Editing a minibinder against a Bacteroidales acyltransferase

The target is an acyltransferase from Bacteroidales, or possibly one domain of it: MGVLDKLWHNRWIIRALIPSVIFNFRHLPFSQAARLPILLRKARLRNCSGKFIFNCPVRFGLVKFGVNNVSLYPDSGITLENRGKIVFNGYLSVGNASAISVGETGVLEFGEKVIATSSLKIACYHSIKLNDNILIGWDCMMIDTDFHKLKYTDQKRYSKGYGSIAVGSNTWVANNCKLYKNSTIPENCVIGADTIIHGPVDCQPYSLITTEISTIVKTVGIYHDKDDDEINIIRN

The starting binder has 69 residues: SDDDEEIEFMMNPAFLYNTILFALGASKEELQKGLDEFKKAFAGTKSERLKRKARKHIAQMEKEIAKLQ

Backbone model:
């Protein structure tokens, strides 16, 4: 298949071509940028002053942002902000209606062969690692910070307010899952639809993980003091 | 401005064509032909900044082409 035939067969690449070329040469060393490893479709770029790092050989289209995967969503591409570090270890596809924000202190790492179908939201202000061979269904959210600390009522003491997220290799995260700070999922698991995780999941590989919906009082004597500047973890 | 000249450089049809050929795995001969057209496209530019960018790009691309079989 010749060069022109490849472009015609993948007509969405033609629409993405100029923004992608500019992005690669602005953000990557020449030997990587010349391969055009990062393809952007309908990308809204916000402050991408951070680092984009490949820990793997690059090739044309190794990383795709904003792919029009799921017709349930508009062909709205992706919003991408990176003030910290995004690390790529191989093939990545992030579908339409997605948004990724990496704060100045954030490290977002993708393993080999990570596919998010559509409507993935990532707010990485500390550390989020997706390991190898991960499939993410639509409407998933991964947020490693509360953006604000909670304050204990009995003394001037604060919650930590952030924590790492890690998803083990060969794991499927089904649609509409929410992974909050301190979420660690073992390898070879399935996260059932509508699952909410906000702490380590200590289970064997080859487990189906889901959420039992109930309301509990986990902690008392705690509040959000909006007038206390010391609760702010993230500063734009 | 520097940003305006950088964008002008990257939007040049010869630059885009040569970059696409390389990224999509064109033959060494096709790449050299594309680079020759790139050289022509920038041979008459009056901007010293664009001249420097073009010379640097040519050197870098020749290095990458030399790595091919």

The site is mostly helical and largely hydrophobic. The binder's second helix lies across target Leu7, Leu17, Ile18, Val21, Phe25, Ala34 and Arg35, and reaches the loop residues Leu36 and Phe60. Its first helix meets target Ile22 and Phe25, and its fourth gathers around target Phe30.

All structures and binding changes here come from computer prediction, with nothing measured at the bench. Each step edits binder residues in the incumbent, the best design so far.

Step 1 changes isoleucine 7 to tryptophan, phenylalanine 22 to glutamate and glutamine 60 to asparagine. Ile7 grazes target Arg26, Phe22 rests on target Ala34 and Arg35, and Gln60 meets target Phe30. The variant underperforms in silico and has no reliable pose. Trading an interface ring for a charge may cost packing, though no edit is isolated.

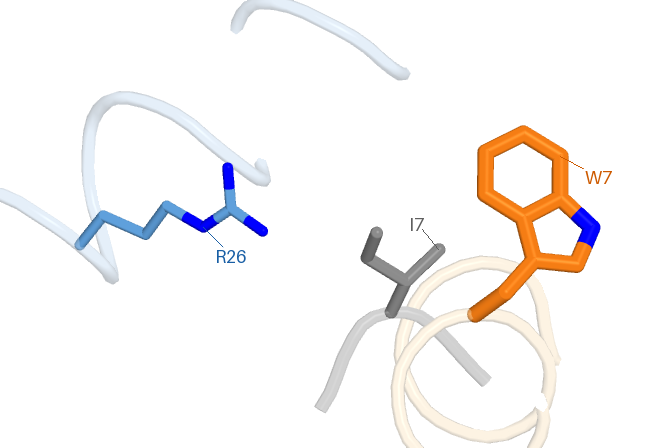
Isoleucine 7 to tryptophan, overlaid on the incumbent near target Arg26, with the old side chain gray, the new one orange and the target blue. Dashes in these pictures mark polar contacts in a single prediction; the description keeps to bonds found in a majority of the models.

Step 2 changes phenylalanine 15 to tyrosine, glycine 34 to asparagine and histidine 57 to glutamine. Phe15 touches target Phe25, His57 touches target Phe30, and Gly34 has no steady partner. The set is expected to reduce affinity. Its placement is uncertain, but an added hydroxyl and a lost ring may suit these aromatic partners poorly.

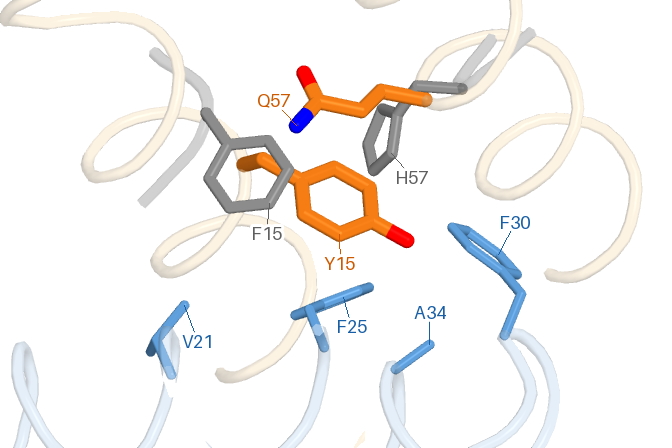
Phenylalanine 15 to tyrosine and histidine 57 to glutamine, overlaid near target Phe25 and Phe30.

Step 3 pairs glutamate 6 to tyrosine with glutamine 60 to asparagine. Glu6 only brushes target Arg26, while Gln60 lies against target Phe30. This design outperforms the start in silico and becomes the incumbent. Tyr6 leans on target Arg26 and hydrogen-bonds to the backbone of target Phe25, Asn60 keeps the Phe30 contact, and binder Met11 now reaches target Ile18. The ring plausibly extends the interface, although either edit could contribute.

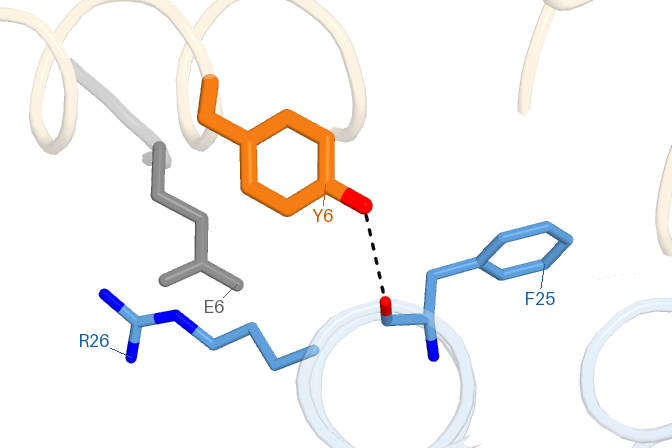
Glutamate 6 to tyrosine beside target Phe25 and Arg26.

Step 4 changes alanine 23 to tyrosine, leucine 24 to tryptophan and glutamate 30 to lysine. Ala23 sits against target Arg35 and Leu36, Leu24 meets target Phe60, and Glu30 makes no lasting contact. The edits are expected to reduce affinity sharply, and no dependable pose emerges. Two bulky rings may overcrowd the closely fitted second helix.

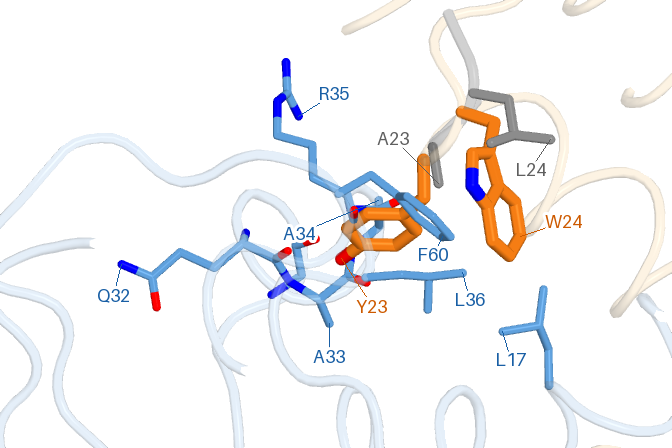
Alanine 23 to tyrosine and leucine 24 to tryptophan, overlaid near target Arg35, Leu36 and Phe60.

Step 5 combines methionine 10 to leucine with isoleucine 20 to alanine. Met10 contacts target Ile22 and Phe25, and Ile20 contacts target Ile14 and Leu17. In silico, the pair underperforms badly and cannot be placed with confidence. Branched leucine may fit less well than flexible methionine, but this step cannot separate the edits.

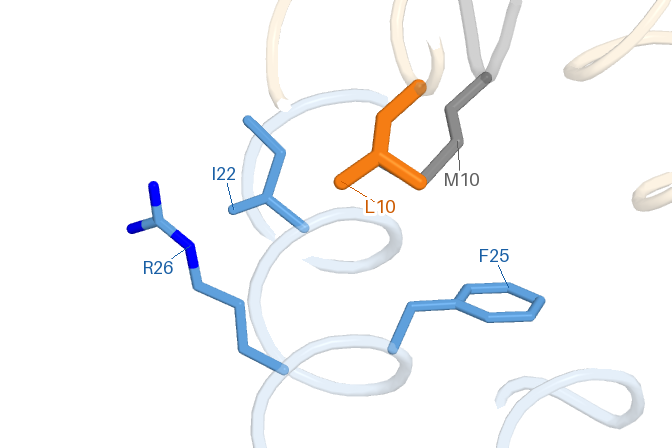
Methionine 10 to leucine beside target Ile22, Phe25 and Arg26.

Step 6 changes leucine 16 to tryptophan and asparagine 60 to isoleucine. Leu16 nestles against target Ile18 and Val21, and Asn60 against target Phe30. A large reduction in affinity is expected. The pose is unresolved, though tryptophan may simply be too big for this central position.

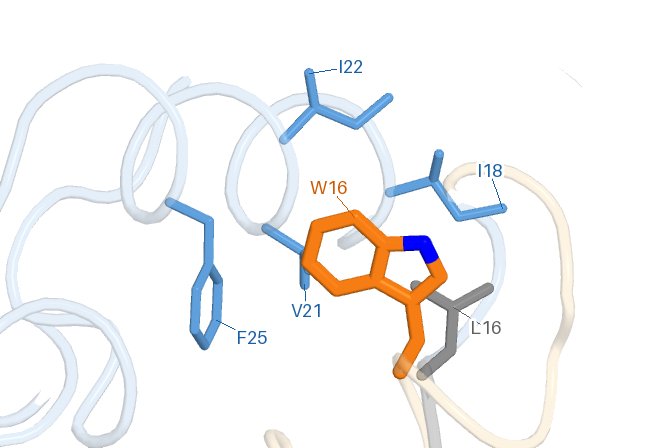
Leucine 16 to tryptophan, overlaid near target Ile18 and Val21.

Step 7 tries leucine 16 to lysine with glutamate 30 to leucine. Of the old residues, only Leu16 steadily touches the target, at Ile18 and Val21. The variant greatly underperforms in silico, with no trustworthy pose. Burying a charge among hydrocarbon side chains is costly, which makes lysine the likelier cause.

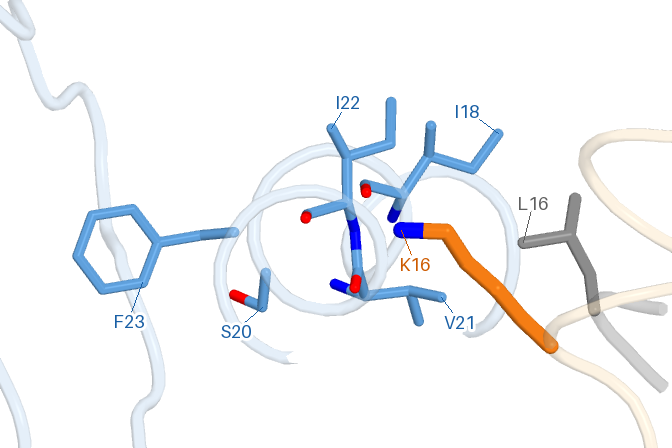
Leucine 16 to lysine, overlaid near target Ile18, Val21 and Ile22.

Step 8 changes asparagine 60 to glutamine and glutamate 64 to aspartate. Both old residues touch target Phe30, and Glu64 also meets target Ser31. Together the edits are expected to reduce affinity substantially. Side-chain length may matter here, but without a settled pose the contacts cannot explain so large a loss.

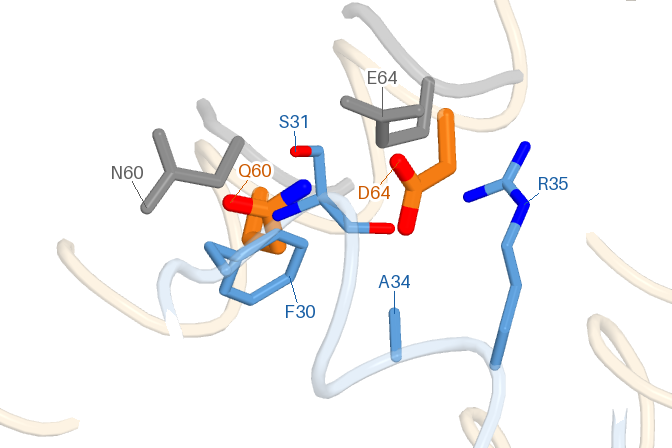
Glutamate 64 to aspartate and asparagine 60 to glutamine, overlaid near target Phe30 and Ser31.

Step 9 changes phenylalanine 15 to histidine, tyrosine 17 to arginine and glutamate 64 to valine. Phe15 covers target Val21 and Phe25, Tyr17 meets target Leu7, and Glu64 meets target Phe30 and Ser31. The design underperforms in silico by a wide margin and finds no clear placement. More polar side chains at 15 and 17 may match their hydrophobic partners poorly.

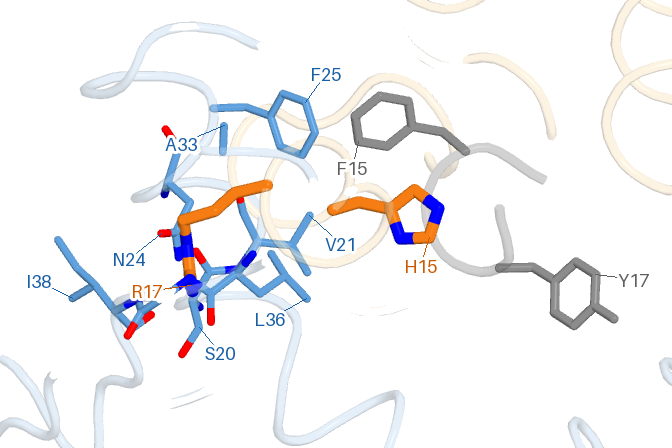
Phenylalanine 15 to histidine and tyrosine 17 to arginine, overlaid near target Val21 and Phe25.

Step 10 pairs alanine 23 to leucine with methionine 61 to phenylalanine. Ala23 abuts target Arg35 and Leu36, and Met61 touches target Phe30. This is expected to reduce affinity greatly, and the pose is unreliable. Both enlargements of Ala23 accompany steep losses, suggesting that it has little room.

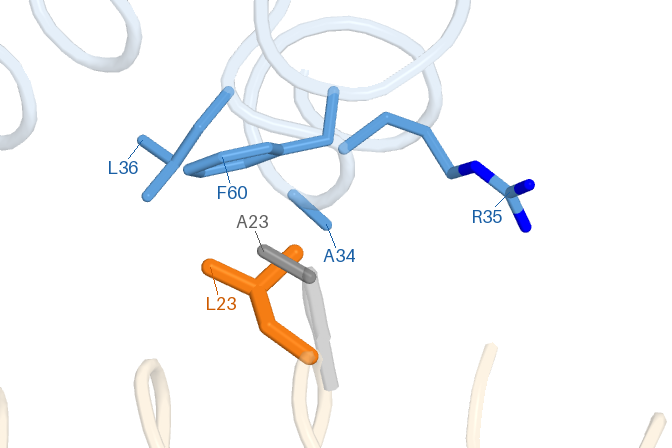
Alanine 23 to leucine beside target Arg35, Leu36 and Phe60.

Step 11 changes tyrosine 17 to proline, phenylalanine 22 to histidine and asparagine 60 to glutamine. Tyr17 touches target Leu7, Phe22 touches target Ala34 and Arg35, and Asn60 touches target Phe30. The result underperforms severely in silico, with no firm pose. Proline lacks the backbone hydrogen-bond donor a helix uses and may distort the second helix, though the other edits could also hurt.

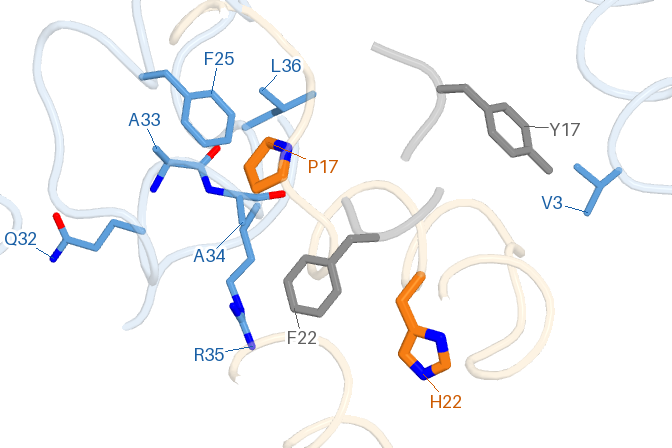
Phenylalanine 22 to histidine and tyrosine 17 to proline, overlaid near target Val3, Ala34 and Arg35.

Step 12 changes glutamate 5 to lysine and tyrosine 6 to phenylalanine. Glu5 has no steady partner, while Tyr6 contacts target Arg26 and hydrogen-bonds to target Phe25. The pair is expected to enhance affinity, and both edits are kept. Phe6 gives up the hydrogen bond but packs against both target residues, and binder Ile7 gains target Ile22. Ring packing seems to matter more than the hydroxyl, although Lys5, still without a partner, could help indirectly.

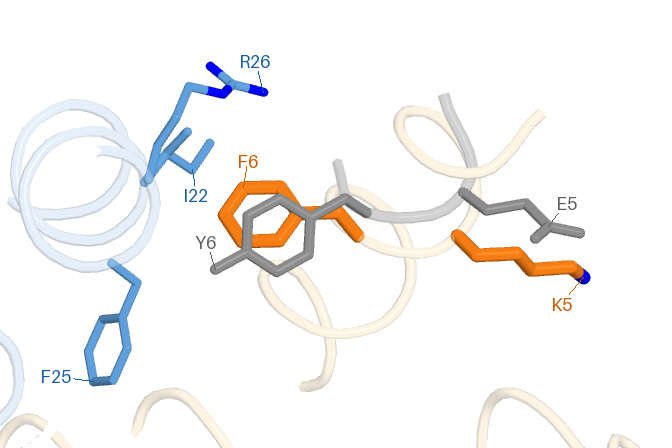
Tyrosine 6 to phenylalanine and glutamate 5 to lysine, with target Ile22, Phe25 and Arg26.

Step 13 changes phenylalanine 22 to histidine, glutamate 29 to alanine and methionine 61 to phenylalanine. Phe22 lies on target Ala34 and Arg35, Met61 meets target Phe30, and Glu29 has no regular contact. The variant underperforms heavily in silico and lacks a credible pose. Every polar replacement of Phe22 has accompanied a loss, so its hydrophobic ring probably matters.

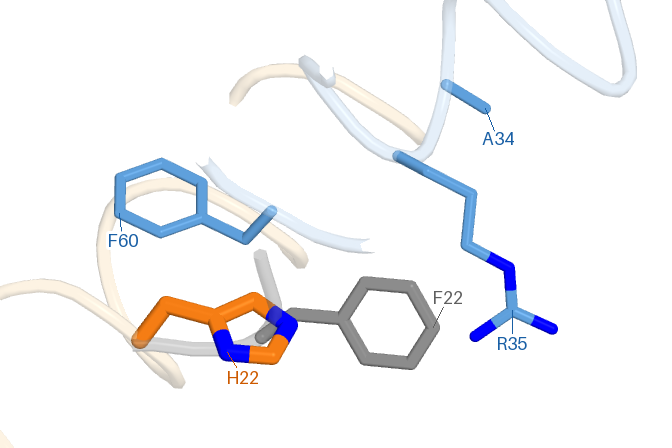
Phenylalanine 22 to histidine beside target Ala34, Arg35 and Phe60.

Step 14 combines methionine 10 to leucine with methionine 61 to phenylalanine. Met10 spans target Ile22 and Phe25, and Met61 touches target Phe30. The edits are expected to reduce affinity steeply, leaving the placement uncertain. Leu10 is shared with step 5, which strengthens the suspicion that its shape fits poorly.

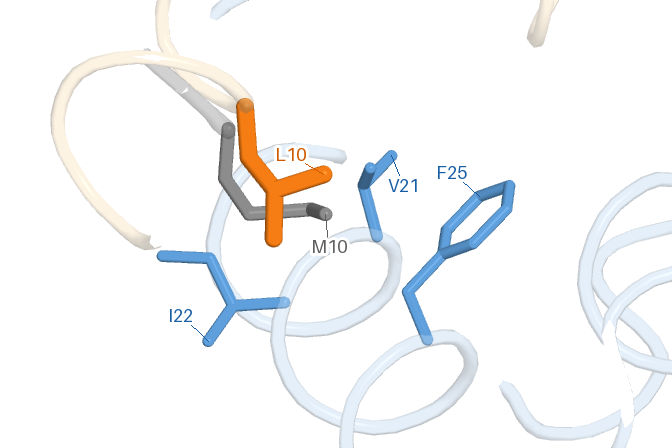
Methionine 10 to leucine beside target Val21, Ile22 and Phe25.

Step 15 changes threonine 19 to valine and alanine 54 to glycine. Thr19 touches target Phe25 and Leu36, while Ala54 has no steady partner. In silico, the design underperforms by a long way, and no pose is convincing. Glycine favors flexibility and may loosen the fourth helix.

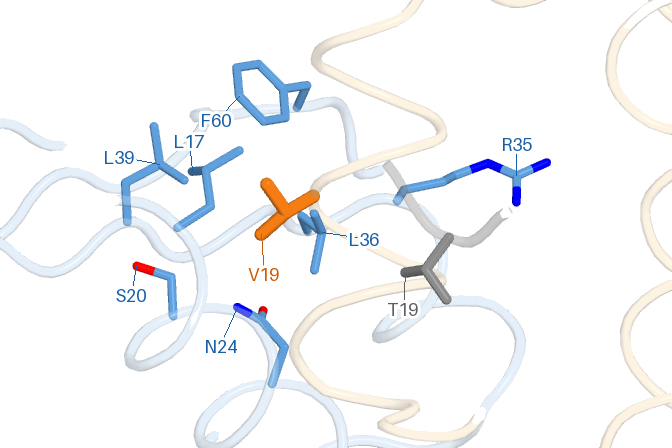
Threonine 19 to valine, overlaid near target Leu17, Leu36 and Phe60.

Step 16 changes methionine 11 to arginine, threonine 19 to valine and methionine 61 to phenylalanine. Met11 meets target Ile18, Thr19 meets target Phe25 and Leu36, and Met61 meets target Phe30. The trio outperforms the incumbent in silico and is carried forward. Each new residue keeps the same partners. Elsewhere, binder Met10 gains target Val21 and binder Ala23 gains target Phe60, while binder Tyr17 loses target Val3 and Leu7.

Valine replaces threonine's hydroxyl with a methyl group, which should suit its nonpolar neighbors, and Phe61 offers a ring to an aromatic partner. No single edit can be credited. Still, their acceptance here shifts suspicion for earlier losses toward their companions, especially binder Leu23, His22, Leu10 and Gly54.

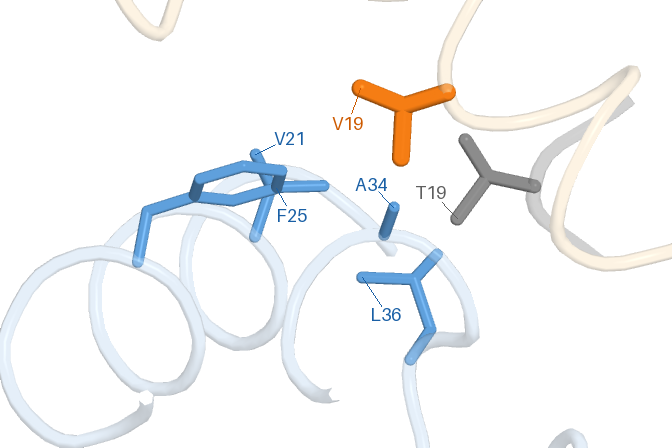
Threonine 19 to valine among target Val21, Phe25, Ala34 and Leu36.

Step 17 pairs isoleucine 20 to alanine with threonine 45 to alanine. Ile20 touches target Leu17, and Thr45 sits in a loop without a steady target contact. The edits are expected to enhance affinity, and both enter the incumbent. Ala20 meets target Ile14, while Ala45 gains no partner. A smaller residue may let the helix settle better, though the contacts alone do not explain the gain. The result also points further toward Leu10 as the problem in step 5, albeit in a different background.

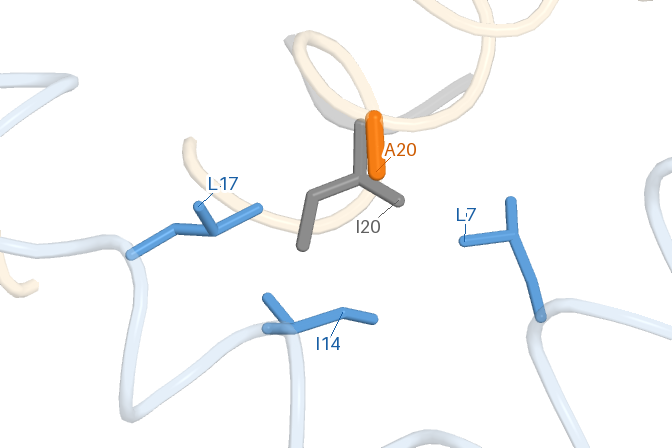
Isoleucine 20 to alanine beside target Leu7, Ile14 and Leu17.

Step 18 changes asparagine 18 to leucine and leucine 35 to alanine, at positions with no steady target contact. The variant underperforms in silico, so the incumbent stays. Neither new residue engages the target, and contacts offer no explanation. An effect on the binder's own fold is possible.

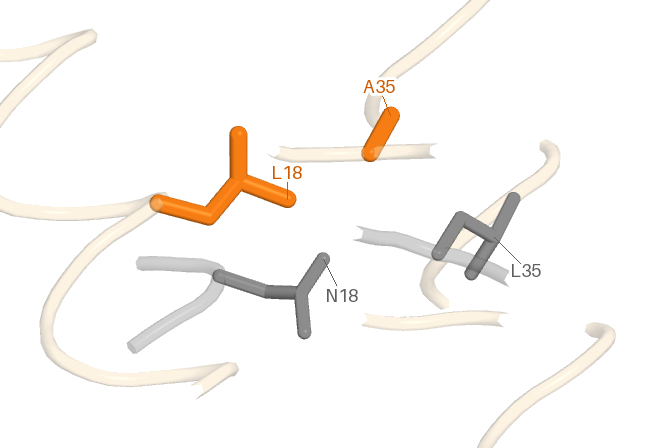
Asparagine 18 to leucine and leucine 35 to alanine, with no target residue near enough to draw.

The best design is the one from step 17, which far outperforms the start in silico: SDDDKFIEFMRNPAFLYNVALFALGASKEELQKGLDEFKKAFAGAKSERLKRKARKHIANFEKEIAKLQ

It differs from the start at Lys5, Phe6, Arg11, Val19, Ala20, Ala45, Asn60 and Phe61. Its confidently predicted interface also includes a salt bridge from binder Asp3 to target Arg26, and packing of binder Tyr17, Leu21 and Glu30 against target Leu4.

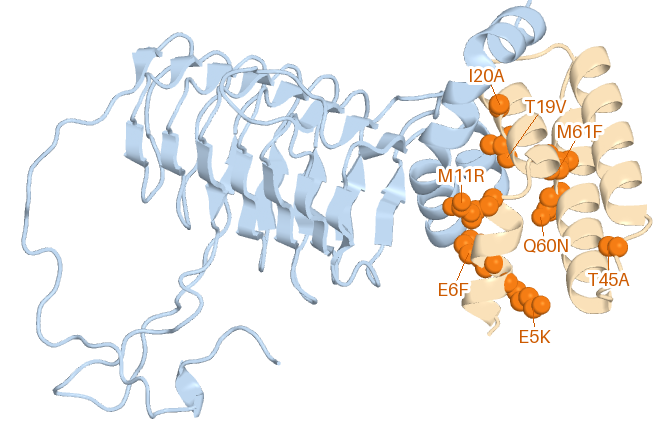
The final complex, with the target pale blue, the binder pale orange and side chains that differ from the start as orange spheres.

Against this target, the predictions favor a hydrophobic second helix with carefully matched sizes. Binder Phe15 and Val19 cover target Phe25, Leu16 fits target Ile18 and Val21, Phe22 rests on target Ala34, and Leu24 reaches target Leu7 and Phe60, with small alanines at 20 and 23. On one flank they favor a ring at binder position 6 beside target Phe25 and Arg26, and flexible methionine at 10. On the other, binder Asn60, Phe61 and Glu64 surround target Phe30.

Because the edits come in groups, the cautions are inferences. The predictions disfavor bulk at binder position 23, charge or a large ring at 16, more polar residues at 15 and 22, leucine at 10, shorter side chains at 64, and new proline or glycine within the helices that meet the target.